# Reshaping a nanobody interface, replacement by replacement

The target is a plasmid stabilization system protein from Bacteroidota, or possibly one domain of it.

Target sequence: MKITWTREAQEQYGKILEYLELHWSIKEIESFIFKTESVLQAIQNNPYLYVKSTKQKNICKALITKHNSMFYLVNLKEKEIILLSFWDNRQDPEKCPY

Starting binder, a 113-residue nanobody: QVQLVESGGGLVQPGRSLRLSCAASGYTDSPYYMAWYRQAPGKQRELVASISKRGRAAYADSVKGRFTISRDNGKNTVYLQMNSLKPEDTAVYYCNVLPGLYWGQGTQVTVSS

Predicted complex (target, then binder):
Amino acid sequence: MKITWTREAQEQYGKILEYLELHWSIKEIESFIFKTESVLQAIQNNPYLYVKSTKQKNICKALITKHNSMFYLVNLKEKEIILLSFWDNRQDPEKCPY
Amino acid sequence: QVQLVESGGGLVQPGRSLRLSCAASGYTDSPYYMAWYRQAPGKQRELVASISKRGRAAYADSVKGRFTISRDNGKNTVYLQMNSLKPEDTAVYYCNVLPGLYWGQGTQVTVSS
């Protein structure tokens, strides 16, 4: 299935990498990229591998690390996965948009 | 779909410089993160440098102070200025948008006397 990045998801991903750059090293950046790539490959093969959001149909929540999750939309008709956002799991769950 | 075209590789003597370029196409907006990887014969591909849309860069320890990553958001192009080249920098260099689902063919850099 095709992966499409929303602007919001790209910006949030980049902010995570900038945080890792500022406070950690390129090794932590590389690790986060690898984990994200592994999740993307897994959902390309099995779009419903991860749990569905309780708030909206066809939106799933993938765990990237214990601190970071990714929300995505499955569009089976168009054979497309749309990356919606990255979420810091330490934030107030009531502020989670999905 | 996304295409990546690397250029600027070549054969150079140790201590010399090269500047690599990579154009990314198939995006409606600039990619948020762009990166350079390299793969030497018989070795795993490694992240060499990355740069955010806002210009924040990170480098592998082996290239810090010698290599500089930069980007032109208007052209969706990432550059790698490689100074003080060493034989151990010999590799195929790949650019990528992060995460690395889209790869170009790479450009060969050979540092040899």
């Amino acid at each position: 299935m095709k992966i499409t990045w929303t602007r919001e998801a790209q910006e949030q991903y980049g902010k995570i990498l900038e945080y890792l750059e500022l406070h950690w090293s390129i090794k932590e950046i590389e690790s986060f990229i690898f984990k994200t790539e592994s999740v993307l490959q897994a959902i390309q093969n099995n779009p419903y591998l991860y749990v569905k959001s309780t708030k909206q149909k066809n939106i799933c929540k993938a765990l990237i690390t214990k601190h970071n999750s990714m929300f995505y939309l499955v569009n089976l008709k168009e054979k497309e996965i749309i990356l919606l956002s990255f979420w810091d799991n330490r934030q107030d769950p009531e502020k989670c948009p999905y | 779909q996304v295409q990546l075209v690397e250029s600027g590789g070549g054969l150079v003597q140790p201590g010399r410089s090269l500047r690599l370029s990579c154009a990314a196409s198939g995006y409606t907006d600039s990619p948020y993160y762009m990166a350079w990887y390299r793969q030497a014969p018989g070795k795993q591909r490694e992240l060499v440098a990355s740069i955010s849309k806002r210009g924040r860069a990170a480098y592998a320890d082996s290239v810090k102070g010698r290599f500089t990553i930069s980007r032109d958001n208007g052209k969706n192009t990432v550059y790698l200025q490689m100074n003080s080249l060493k034989p151990e920098d010999t590799a195929v260099y790949y650019c990528n948008v992060l995460p690395g689902l889209y790869w170009g063919q790479g450009t060969q850099v050979t540092v040899s006397s």

The site is mostly helical. It offers hydrophobic target residues such as Y13, L17, I26, I29, I33, F34 and L40, joined by W5 from a strand. Its charged residues include R7, E11, E18, E21, E30 and E37. Numbering runs sequentially along each chain and follows no antibody scheme.

The binder starts with its first binding loop, CDR1, along the target stretch from R7 to E18. CDR2 meets target E18 and E21, CDR3 reaches target W5, Y13, I33, E37 and L40, and framework residue L47 rests on target I26 and E30.

Nothing here is measured: all structures and effects on binding are a model's predictions. Each variant is built from the best design so far, called the baseline, and compared with it.

## 1. D29P

When D29P is modeled, the complex with the target is destabilized, so the baseline stands. D29 in the binder's CDR1 forms a salt bridge with target R7, whereas the variant cannot be placed reliably. Proline removes the charge and restricts the backbone, so it may disturb the loop as well as that bridge.

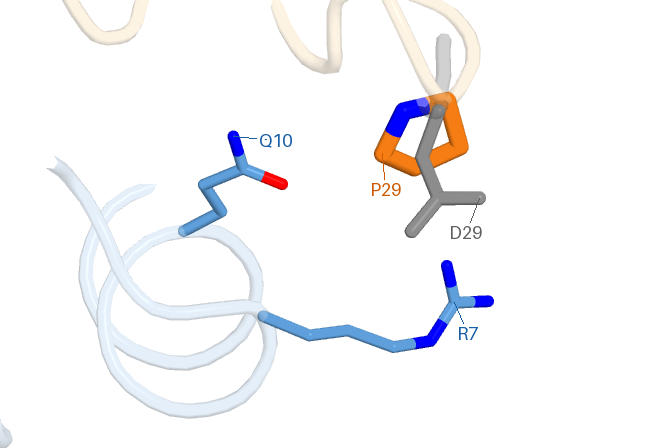
D29P near target R7 and Q10, with the old side chain gray, the new one orange and target residues blue. The close-ups each come from a single predicted structure, whose polar contacts are dashed; a bond that most other predictions lack is treated as absent in the text.

## 2. A58R

Compared with the baseline, A58R produces looser predicted binding and is dropped. The binder's small CDR2 alanine sits against target I26. A long, charged arginine may fit poorly there, although the variant's position is too uncertain to show a clash.

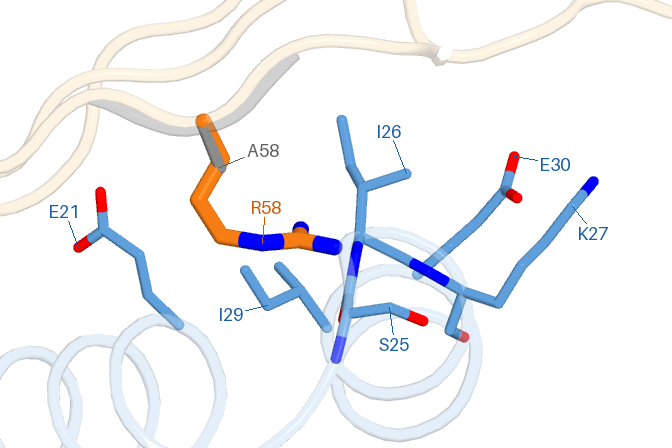
A58R laid onto the earlier pose, with target E21, I26 and E30.

## 3. Y33S

With Y33S, affinity is predicted to fall sharply, and the baseline is retained. Binder Y33, in CDR1, covers target G14, L17 and E18 and hydrogen-bonds to the E18 backbone. No dependable arrangement emerges with serine, which probably offers too little nonpolar surface.

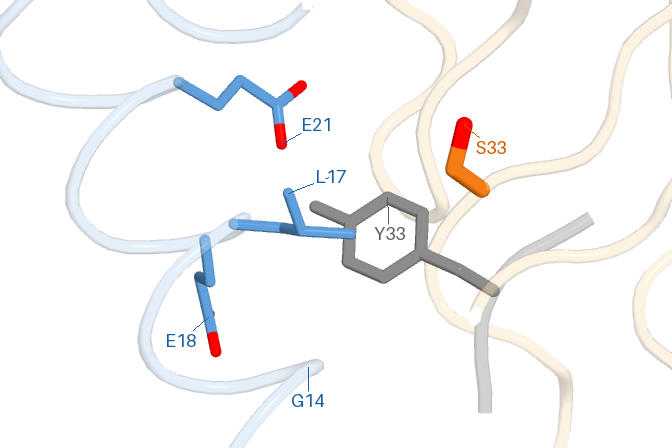
Y33S beside target G14, L17, E18 and E21.

## 4. Y32S and A57K

Together, Y32S and A57K are unfavorable for predicted binding, and neither is kept. In the baseline, CDR1 residue Y32 lies against target E11 and G14, while the backbone of CDR2 residue A57 hydrogen-bonds to target E21. The variant's contacts are uncertain, and either the lost ring or the added lysine could be responsible.

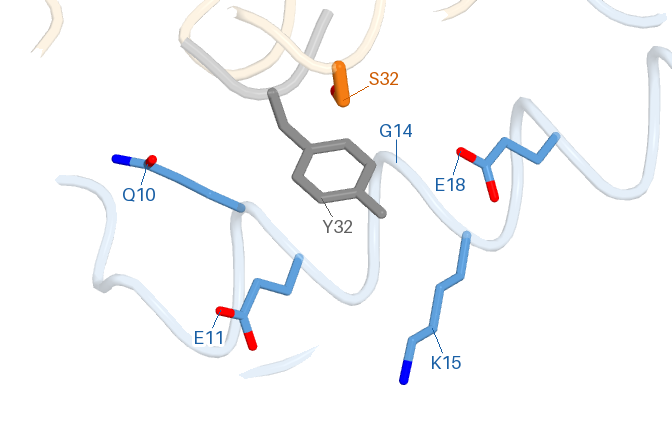
Y32S near target E11, G14 and E18.

## 5. Y32F

Y32F improves predicted affinity and becomes the baseline. Without its hydroxyl, the binder's ring leaves target E11 and G14 for W5, Q10 and Y13, a more aromatic setting that plausibly suits phenylalanine.

The change spreads. Binder Y33 gains target I33, and framework Y37 gains target E30 and F34. Binder D29 loses its salt bridge to target R7, while binder A58 and L101 part from target I26 and L40, respectively. The benefit may come from this whole rearrangement.

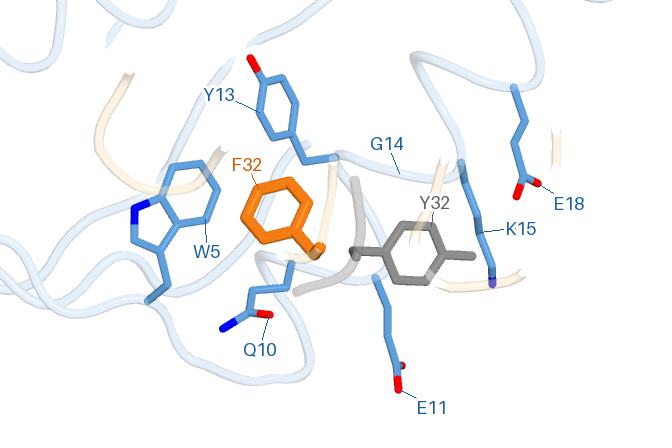
Y32F among target W5, Q10, E11, Y13 and G14.

## 6. R56H and Y59P

Given R56H and Y59P, the model expects greatly diminished binding, so both are discarded. In the baseline's CDR2, R56 rests on target E18 and Y59 only grazes target I26. Proline could distort the backbone, but the variant yields no trustworthy structure, and this pair alone cannot separate the two effects.

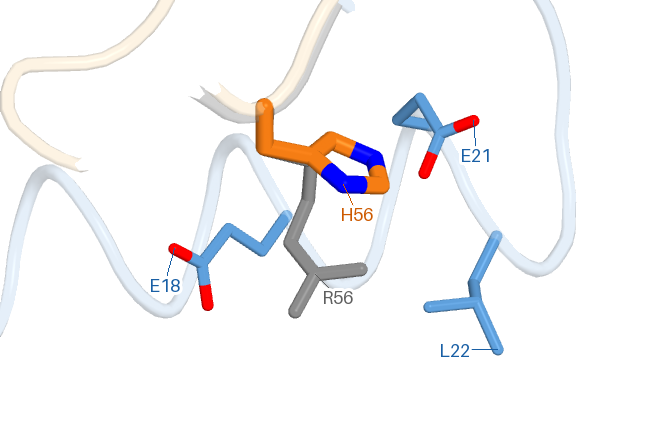
R56H laid onto the earlier pose, with target E18, E21 and L22.

## 7. L98F

Modeling L98F gives a more stable complex, and the replacement joins Y32F in the baseline. Leucine at this CDR3 position touches target Y13 and I33. Phenylalanine keeps both and adds W5, T36 and E37, suggesting that the larger, flat side chain fills this patch more completely.

Hydrogen bonds also form from binder Y37 to target E30 and from the binder's G100 backbone to target E37. Binder A58 trades target E21 for I26, and binder F32 loses target Y13.

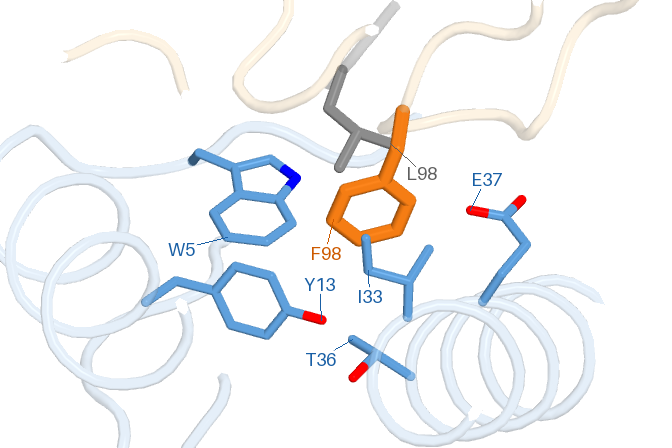
L98F with target W5, Y13, I33, T36 and E37.

## 8. F32D

Relative to the baseline, F32D produces much looser predicted binding, so F32 stays. The binder's ring lies against target W5 and Q10, and the model cannot settle on a placement without it. Aspartate is short and costly to strip of water, which probably makes it a poor partner for tryptophan.

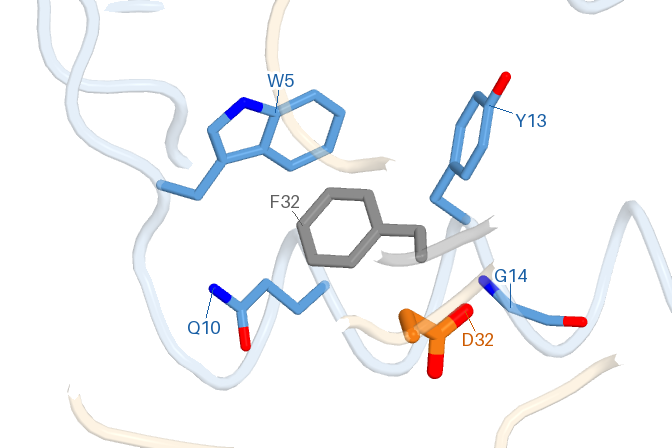
F32D beside target W5, Q10, Y13 and G14.

## 9. Y33L and K53I

With Y33L and K53I, affinity is expected to increase, and both enter the baseline. Binder Y33 contacts target L17, I29 and I33, of which leucine keeps only I33. In CDR2, K53 hydrogen-bonds to target Q10, which isoleucine merely brushes.

These local losses do not explain the gain, which may arise elsewhere: binder F32 regains target Y13, binder A58 meets target E21, and binder P99 reaches target L40. Neither replacement can take the credit alone.

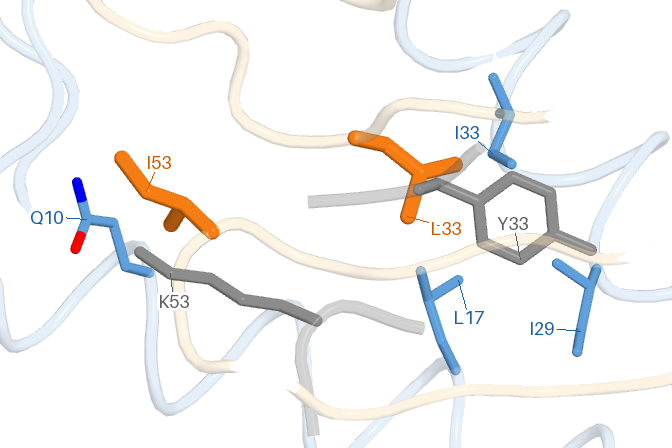
Y33L and K53I with target Q10, L17, I29 and I33.

## 10. L101N

L101N is unfavorable for computed binding and is not adopted. The binder's CDR3 leucine leans on target F34 and E37. Asparagine keeps only E37, and the binder sits differently on the target. A polar amide is probably a poorer match than leucine for the F34 ring.

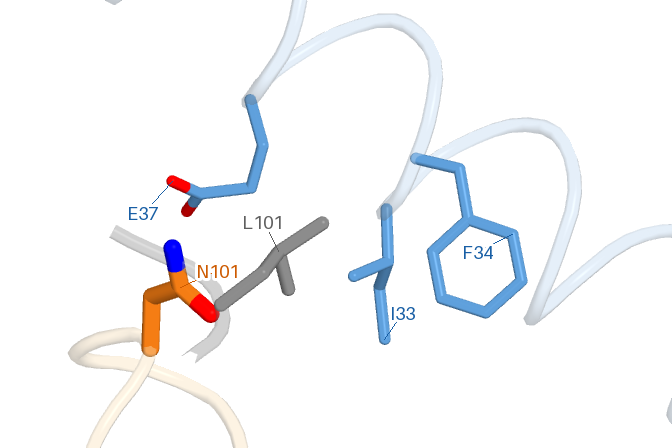
L101N near target I33, F34 and E37.

## 11. F98I

F98I greatly weakens predicted affinity, leaving the baseline unchanged. Binder F98 now spans target W5, Y13, I33, T36, E37 and L40, while isoleucine reaches only Y13 and I33. The binder shifts, and its L33 loses target I33. New contacts, including a salt bridge from binder R54 to target E18, apparently cannot make up for the ring.

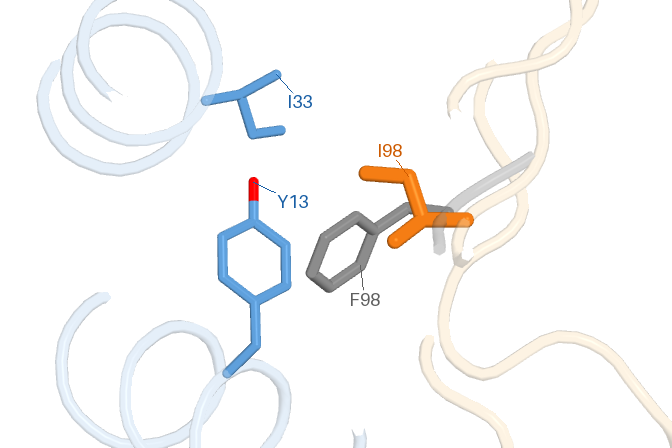
F98I with target Y13 and I33, the old binder laid onto the new pose.

## 12. P31F and R56H

Given P31F and R56H, the model expects far weaker binding, and neither is carried forward. Binder position 31, in CDR1, has no lasting target contact with either side chain. At binder position 56, histidine exchanges arginine's salt bridge to target E18 for a hydrogen bond and also touches L22.

Elsewhere, binder R54 gains a bridge to target E18, but binder F32, A58 and F98 lose target Y13, E21 and L40, respectively. Removing the proline may unsettle CDR1, though this pair does not isolate that effect.

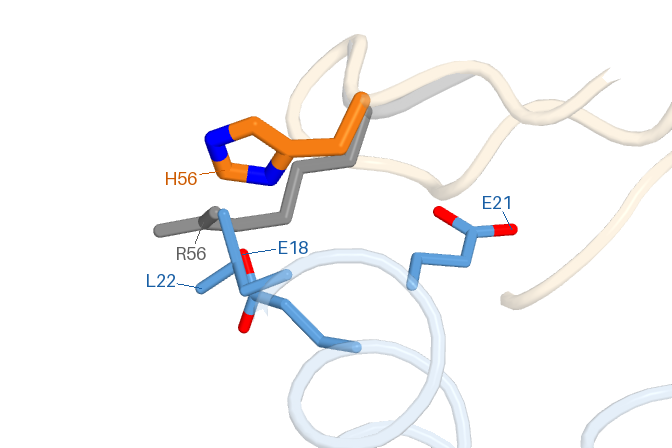
R56H with target E18, E21 and L22, the old binder laid onto the new pose.

## 13. P31F and F98V

When P31F and F98V are modeled together, the complex is strongly destabilized, so the baseline holds. The variant has no reliable placement. Valine is probably too small to cover the target patch around W5, Y13 and I33 as binder F98 does. That agrees with F98I, although P31F may contribute too.

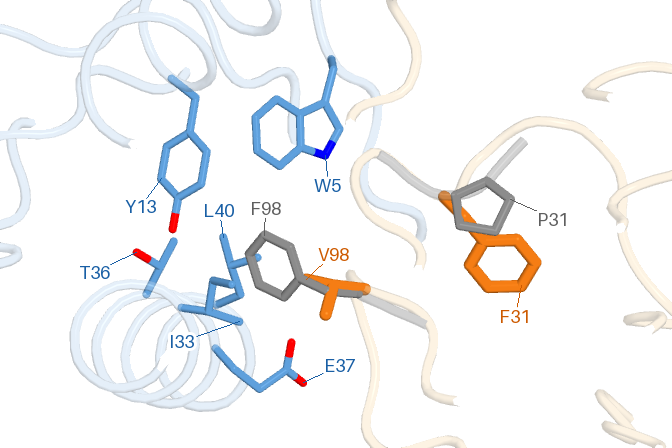
F98V and P31F laid onto the earlier pose, with target W5, Y13, I33 and L40.

## 14. D29F and S30D

Against the baseline, D29F with S30D produces much looser predicted binding and is set aside. Binder D29 now only skims target K2 and I3, and neither S30 nor the two new side chains engage the target consistently. Yet the binder shifts: its F32 loses target Y13, and its F98 and P99 lose target L40. The harm seems indirect, perhaps through the shape of CDR1.

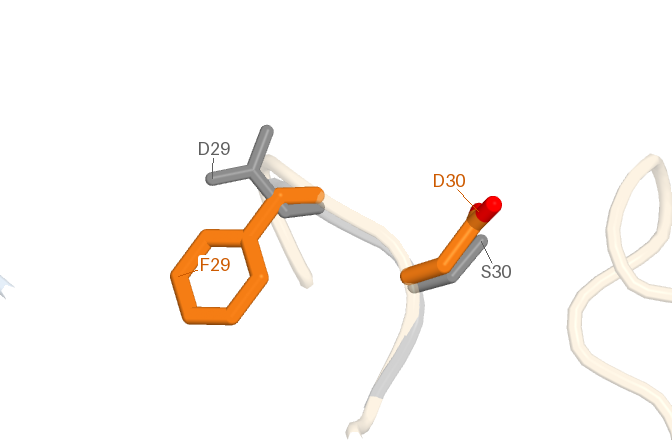
D29F and S30D, the old binder laid onto the new pose, with no target residue close enough to draw.

## 15. D29F

With D29F alone, affinity is predicted to drop steeply, so D29 stays and S30D is not needed for a large loss. The new ring only grazes target Q10. Binder F98 loses target W5, binder A58 loses target E21, and the salt bridge to target E18 passes from binder R56 to R54. Together with D29P, this suggests that aspartate supports the loop in a way its target contacts do not reveal.

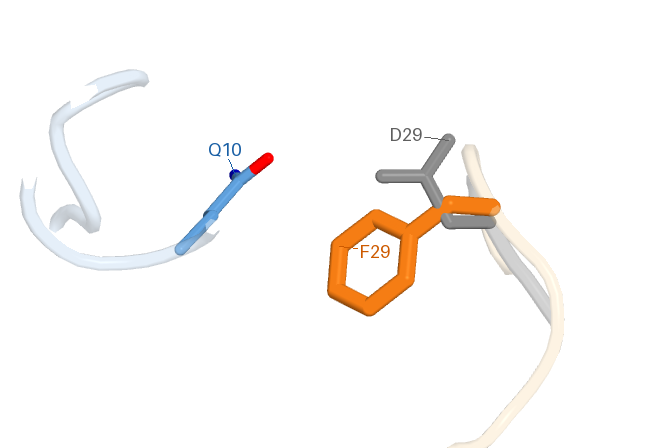
D29F near target Q10, the old binder laid onto the new pose.

## 16. R56H

R56H alone is roughly neutral for predicted binding, and the baseline keeps arginine. The binder's histidine gives up the salt bridge to target E18 and scarcely reaches that residue, so the bridge appears dispensable. This points to P31F, alone or in combination, as the problem in variant 12. It also casts suspicion on Y59P in variant 6, though that baseline differs.

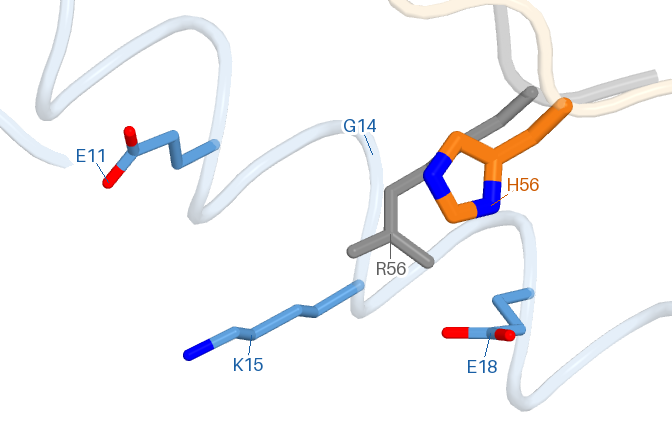
R56H with target E11, G14, K15 and E18.

## 17. R54G

R54G leaves predicted affinity about where it is and is not adopted. Binder R54, in CDR2, sits near another positive charge, target R7, while glycine makes no persistent contact. The repulsion may be minor, or glycine's flexibility may offset any relief.

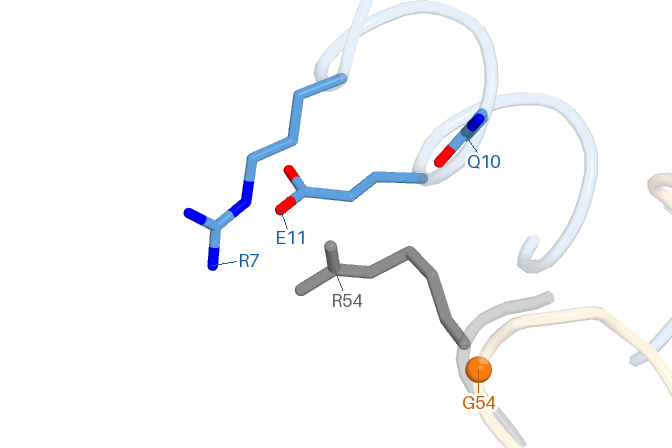
R54G near target R7, Q10 and E11.

## The resulting design

The best design carries Y32F, Y33L, K53I and L98F. Its predicted binding is far better than that of the starting nanobody, with moderate confidence in the modeled interface.

Final sequence: QVQLVESGGGLVQPGRSLRLSCAASGYTDSPFLMAWYRQAPGKQRELVASISIRGRAAYADSVKGRFTISRDNGKNTVYLQMNSLKPEDTAVYYCNVFPGLYWGQGTQVTVSS

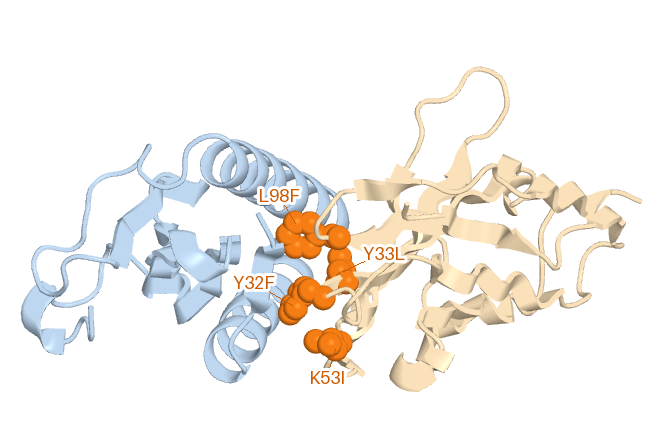
The whole final complex, with the target pale blue, the binder pale orange and side chains that differ from the start as orange spheres.

## What this target wants from a binder

The predictions favor phenylalanine at binder positions 32 and 98, where both rings meet target W5 and Y13 and F98 extends to I33, T36, E37 and L40. Nonpolar binder residues surround them: L33 on target I33, P99 on target W5 and L40, and L101 on target F34. Binder L33 and I53 are supported only as a pair.

Framework Y37 and L47 rest on target E30, and the backbones of binder Y59 and G100 hydrogen-bond to target E21 and E37, though no variant isolates their worth. The charges at binder positions 54 and 56 each seem to matter little.

The predictions argue against aspartate at binder position 32, serine at 33, arginine at 58, smaller branched side chains at 98 and asparagine at 101. They favor keeping D29 and, less certainly, P31 and Y59. Above all, they favor broad aromatic coverage of the target's hydrophobic patch, with the start of CDR1 left intact.